# Mutating an antibody Fv against the flagellar secretion chaperone FliS

Target, FliS from Thermodesulfobacteriales: MALATYKQVETTTFTDKGWILLKLYEGLLESVRMATKAILAGNMAEKGRHLTKAIAIVGELNAALDRNLQEELVANLEGLYLFIQQELTWANLKNEVSHLKNVEKVLNILYEAWKEAVKQERKAEKENE

Starting Fv: VH: QVQLQQSGAELVKPGASVKLSCKASGYDFDKDSIYWVKQRPGQGLEWIGEISTSDGETNFNEKFKSKATLTVDKSSSTAYMQLSSLTSEDSAVYYCTRKSQTDYWGQGTLVTVSA VL: DIQMTQSPASLSVSVGETVTITCRASENIGWNLAWYQQKQGKSPQLLVYATTILDDGVPSRFSGSGSGTQYSLKINSLQSEDFGSYYCQHFGGEKFTFGGGTKLEIK

The site is mostly helical, with hydrophobic side chains (Leu40, Leu80, Phe83, Trp90) among charged ones (Lys94, Glu96, Lys101, Lys105). Binder residues are marked HC (heavy chain) or LC (light chain), and unmarked residues belong to FliS. Numbering is sequential along each chain, not by an antibody scheme.

Every structure and binding outcome here is computed, not measured. Each step mutates the working design, the best one so far.

## Step 1

Gain, loss or no change from HC K31V with LC N32L/F91I?

Prediction: A large loss. Beforehand, HC Lys31 rests on Leu40, LC Asn32 meets Phe83, and LC Phe91 has no stable partner. The mutant cannot be placed reliably on FliS, and no single mutation can be blamed.

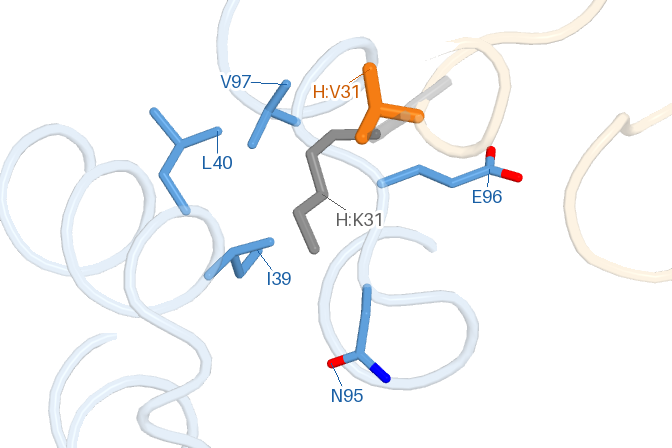
HC K31V with Leu40 and Glu96, the old side chain in gray, the new in orange and target residues in blue. These views use one predicted model apiece and draw its polar contacts as dashes; the text goes by what most predictions agree on, which may be fewer bonds.

## Step 2

Will HC S100N let the binder engage FliS more strongly?

Prediction: No, far less strongly. HC Ser100, in CDR-H3, sits against Ser98, whereas asparagine leaves no convincing complex. Both are polar, so the extra bulk may be the problem.

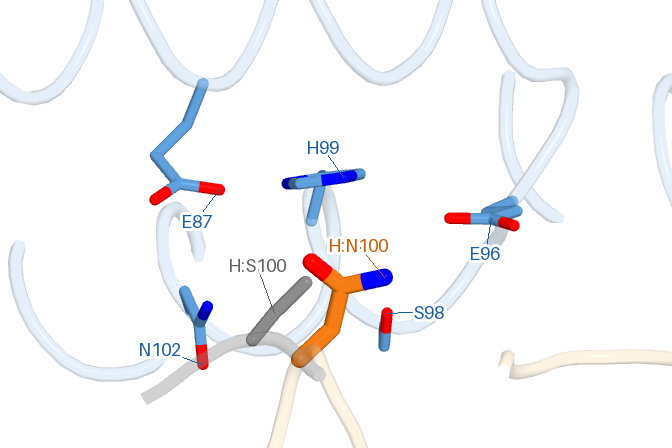
HC S100N overlaid on the working design's pose, with Ser98, His99 and Asn102.

## Step 3

HC T102F: keep or toss, binding-wise?

Prediction: Keep; modelled binding improves. HC Thr102 makes no consistent contact, but phenylalanine packs against Asn102. The HC Gln101 backbone also gains a hydrogen bond to Lys105, and LC Tyr49 and LC Ile53 reach Val106. The ring may help seat both chains along this helix.

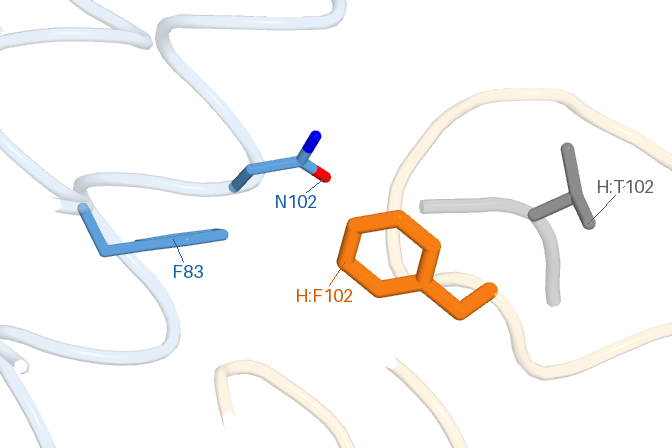
HC T102F with Phe83 and Asn102.

## Step 4

Is LC W31N/N32M/I53L likely to hurt the interaction?

Prediction: Yes, badly. In the working design, LC Trp31 covers Asn76, Gly79 and Leu80, while LC Ile53 touches Leu80 and Val106. LC Asn32 meets Phe83 and Trp90 and hydrogen-bonds to Glu87. The mutant has no dependable binding mode. Removing the broad indole over Gly79 is a plausible cause, but it is not tested alone.

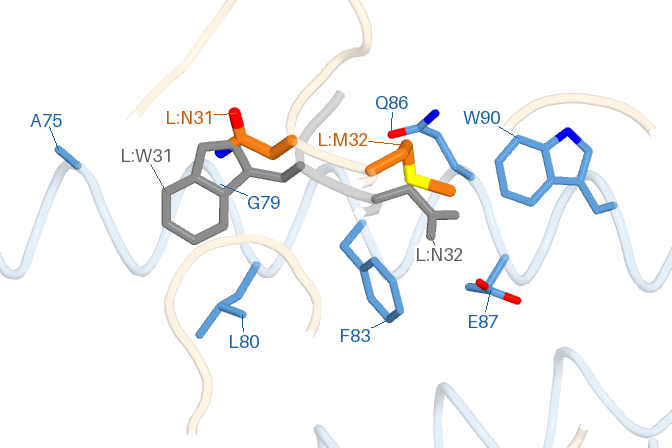
LC W31N/N32M overlaid on the working design's pose, with Gly79, Leu80 and Phe83.

## Step 5

Would LC F91Y be a gain or a loss for binding?

Prediction: A large loss. LC Phe91, in CDR-L3, now lies against Trp90 and His99, and tyrosine makes the Fv's placement uncertain. The added hydroxyl may lack room or a hydrogen-bond partner.

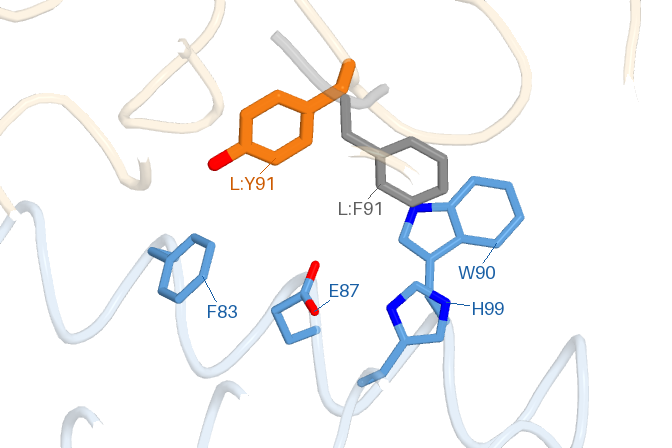
LC F91Y with Phe83, Trp90 and His99.

## Step 6

Does LC G93D help or harm binding?

Prediction: It harms it greatly. The LC Gly93 backbone hydrogen-bonds to Lys94. Aspartate might seem to suit that lysine, yet no credible complex emerges. The loop may depend on glycine's small size or backbone freedom.

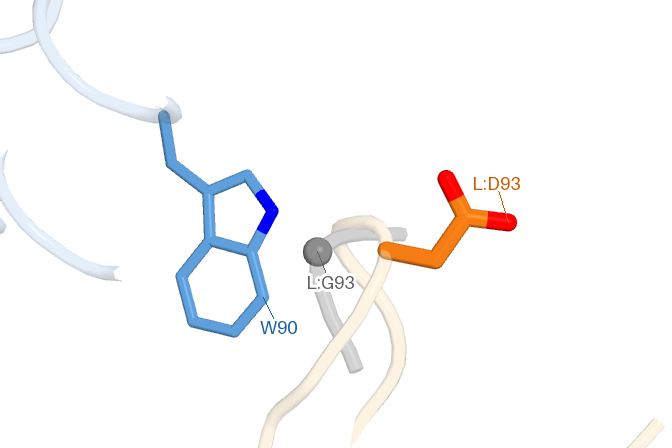
LC G93D overlaid on the working design's pose, with Trp90.

## Step 7

Gain, loss or no change from HC Q101M/F102W with LC G92L?

Prediction: A large loss. HC Gln101 leans on Lys105, and its backbone hydrogen-bonds to Asn102 and Lys105. HC Phe102 touches Asn102, and LC Gly92 grazes Trp90. The mutant finds no clear position, perhaps through crowding, though the three effects cannot be separated.

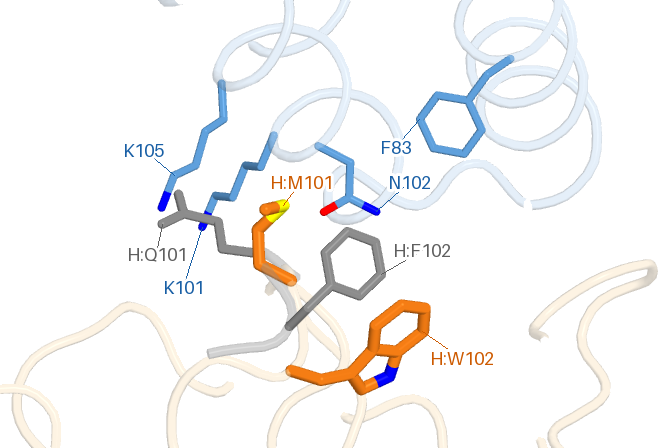
HC Q101M/F102W with Phe83, Asn102 and Lys105.

## Step 8

Will LC N32Y let the binder engage FliS more strongly?

Prediction: No, far less strongly. LC Asn32 fits among Phe83, Glu87 and Trp90, but tyrosine yields no trustworthy arrangement. Despite the aromatic neighbors, a wide, rigid ring probably fits this space poorly.

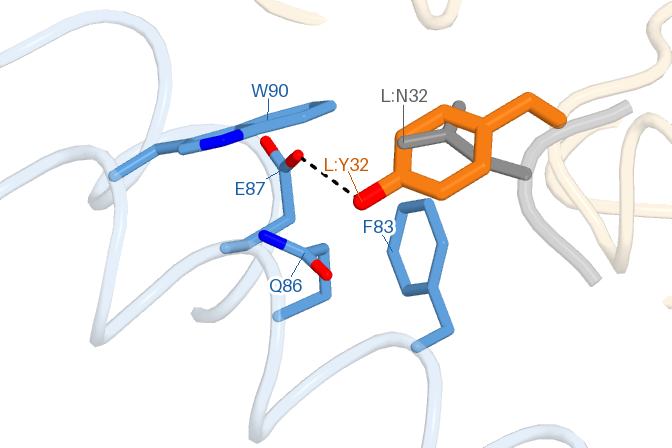
LC N32Y with Phe83, Glu87 and Trp90.

## Step 9

LC E94Q: keep or toss?

Prediction: Toss; computed binding worsens sharply. LC Glu94 only brushes Lys94, and glutamine holds no lasting contact. LC Asn32 also loses Trp90, and LC Ile53 loses Val106. Attraction to the lysine may matter, although so light a contact does not fully explain the drop.

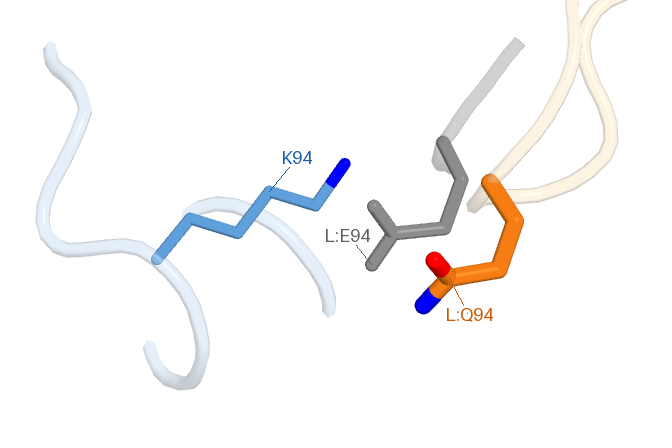
LC E94Q with Lys94.

## Step 10

Is HC S100M likely to hurt the interaction?

Prediction: Yes, severely. HC Ser100 nestles against Ser98 and Lys101, and methionine leaves the Fv without a reliable fit. Both a polar and a hydrophobic replacement now fare poorly, which suggests a size limit.

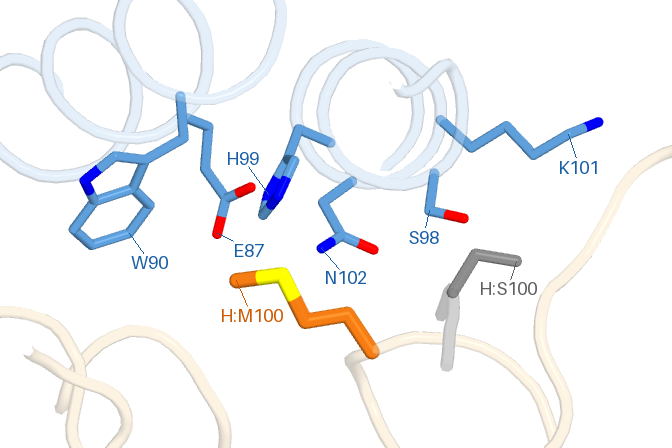
HC S100M overlaid on the working design's pose, with Ser98, His99 and Lys101.

## Step 11

Would HC S33Q/S100Y with LC F91I be a gain or a loss?

Prediction: A large loss. HC Ser33 has no regular partner, but HC Ser100 contacts Ser98 and Lys101, and LC Phe91 contacts Trp90 and His99. The mutant complex is too uncertain to interpret. Steps 2 and 10 make the bulky tyrosine a suspect, without clearing the other mutations.

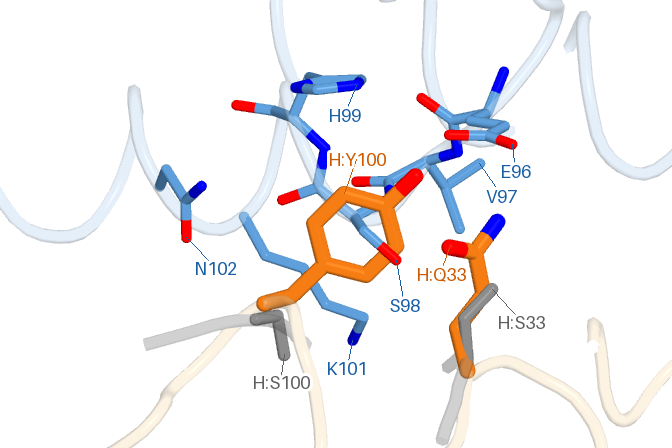
HC S33Q/S100Y overlaid on the working design's pose, with Glu96, Ser98 and Lys101.

## Step 12

Does HC K31E/S54L with LC N32M help or harm binding?

Prediction: It helps, and all three join the working design. HC Glu31 retains the lysine's contact with Leu40 and adds a salt bridge to Lys101. HC Leu54 also reaches Leu40, where serine had no steady contact. LC Met32 gives up Trp90 and the Glu87 hydrogen bond to lie along Phe83, Gln86 and Glu87.

Elsewhere, the HC Ser33 backbone bonds to Ser98, HC Glu50 pairs with Lys94 and LC Glu94 meets Trp90, while LC Phe91 leaves Trp90 and His99. Charge matching and hydrophobic packing may both contribute. Methionine's acceptance here suggests that step 4 suffers from its other mutations.

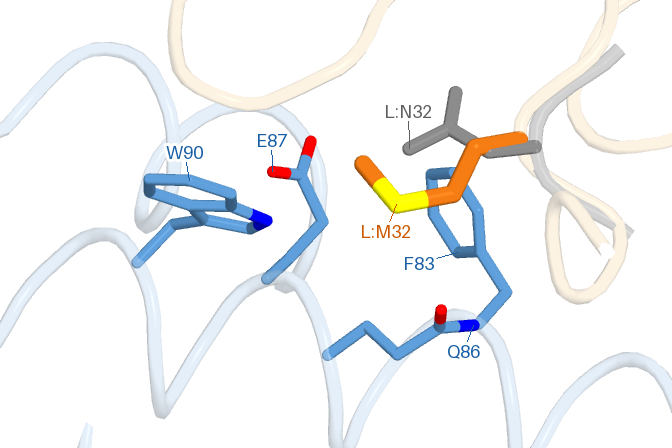
LC N32M with Phe83, Gln86, Glu87 and Trp90.

## Step 13

Gain, loss or no change from LC G93R?

Prediction: Loss. Arginine trades glycine's backbone bond to Lys94 for packing against Trp90. Salt bridges form from HC Asp103 to Lys105 and from LC Glu94 to Lys94, and HC Lys99 no longer sits near Lys94's like charge. However, HC Ser33 loses its bond to Ser98 and HC Glu50 its bridge to Lys94. Replacing glycine again seems to disturb the fit.

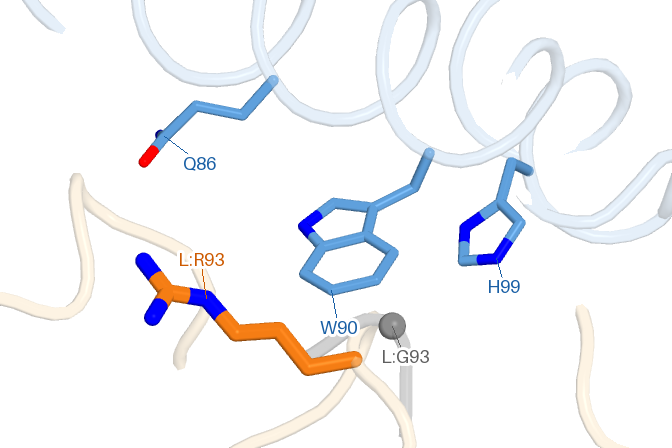
LC G93R with Gln86, Trp90 and His99.

## Step 14

Will HC S52N let the binder engage FliS more strongly?

Prediction: Yes, more strongly, so it is carried forward. HC Ser52, in CDR-H2, has no persistent contact, while asparagine just reaches Lys94, Asn95 and Glu96. Glu96 also gains a hydrogen bond from HC Ser33 and packing from HC Lys99, and LC Ile53 meets Ile109. The longer polar side chain may help its neighbors settle around this target loop.

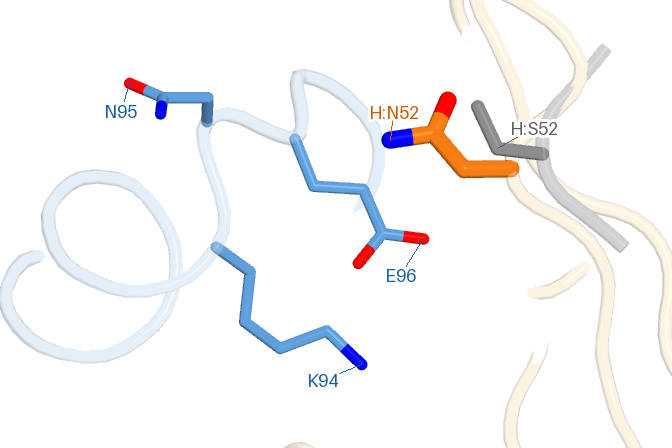
HC S52N with Lys94, Asn95 and Glu96.

## Step 15

HC K99H with LC G30V/G93E: keep or toss?

Prediction: Toss; expected binding is much worse. HC Lys99 salt-bridges to Glu96, hydrogen-bonds to His99 and touches Ser98, whereas histidine keeps only Ser98. LC Val30 exchanges glycine's backbone bond to Gln86 for contact with Leu82. LC Glu93 replaces the backbone bond to Lys94 with a salt bridge and meets Trp90. LC Glu94 loses Trp90, and LC Ile53 loses Ile109. The lost polar bonds probably outweigh the new contacts, but no mutation is isolated.

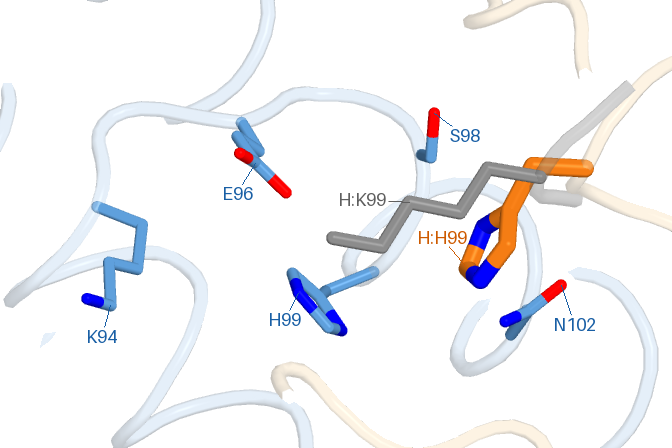
HC K99H with Glu96, Ser98 and His99.

## Step 16

Is HC Q101A with LC G30N/T52I likely to hurt the interaction?

Prediction: No, it should help, and all three are kept. HC Ala101 preserves the backbone bond to Asn102 but drops glutamine's contacts with Lys105. LC Asn30 replaces a backbone bond to Gln86 with packing against Leu82 and Gln86. LC Ile52 swaps threonine's hydrogen bond to Asn76 for packing against Asn76 and Leu80. HC Lys99 also clears the like-charged Lys94. Broader helix coverage may explain the gain, which belongs to the set.

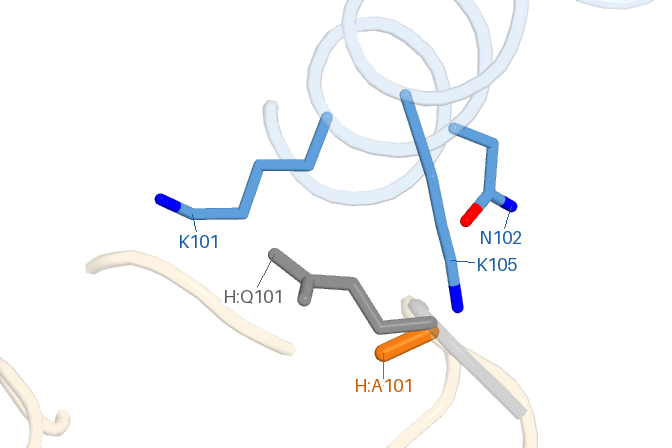
HC Q101A with Lys101, Asn102 and Lys105.

## What FliS wants from a binder

The best design comes from step 16 and is predicted to bind far better than the start. It carries HC K31E/S52N/S54L/Q101A/T102F and LC G30N/N32M/T52I.

Final Fv: VH: QVQLQQSGAELVKPGASVKLSCKASGYDFDEDSIYWVKQRPGQGLEWIGEINTLDGETNFNEKFKSKATLTVDKSSSTAYMQLSSLTSEDSAVYYCTRKSAFDYWGQGTLVTVSA VL: DIQMTQSPASLSVSVGETVTITCRASENINWMLAWYQQKQGKSPQLLVYATIILDDGVPSRFSGSGSGTQYSLKINSLQSEDFGSYYCQHFGGEKFTFGGGTKLEIK

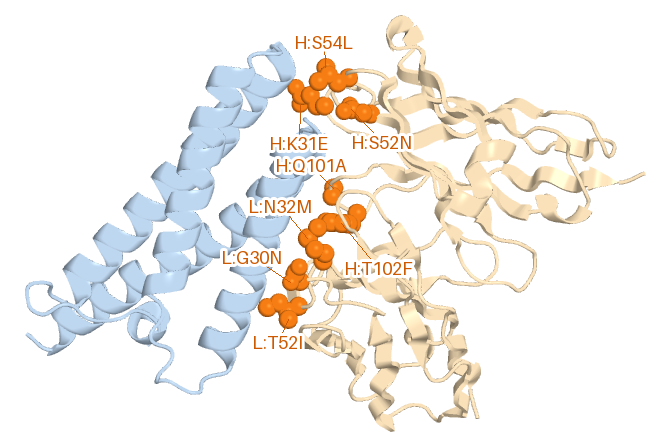
The final complex, with FliS in pale blue, the Fv in pale orange and side chains that differ from the start as orange spheres.

The predictions favor a largely hydrophobic light-chain surface over the helix from Asn76 to Glu87. LC Trp31, LC Ile52 and LC Ile53 surround Leu80, LC Ala50 and flexible LC Met32 cover Phe83, and LC Asn30 extends the patch to Leu82. HC Leu54 supplies another hydrophobic contact at Ile39 and Leu40.

They also favor matched charges: HC Glu31 with Lys101, HC Lys99 with Glu96, LC Glu94 with Lys94, and both HC Asp103 and LC Asp55 with Lys105. Compact polar residues at HC 32, 33, 52 and 100 suit the stretch around Glu96 and Ser98. HC T102F and HC S52N are the only mutations to improve the prediction alone, although HC Phe102 shows no steady contact in the final complex.

The predictions argue against enlarging HC Ser100, replacing LC Gly93, neutralizing LC Glu94, or placing tyrosine at LC 32 or LC 91.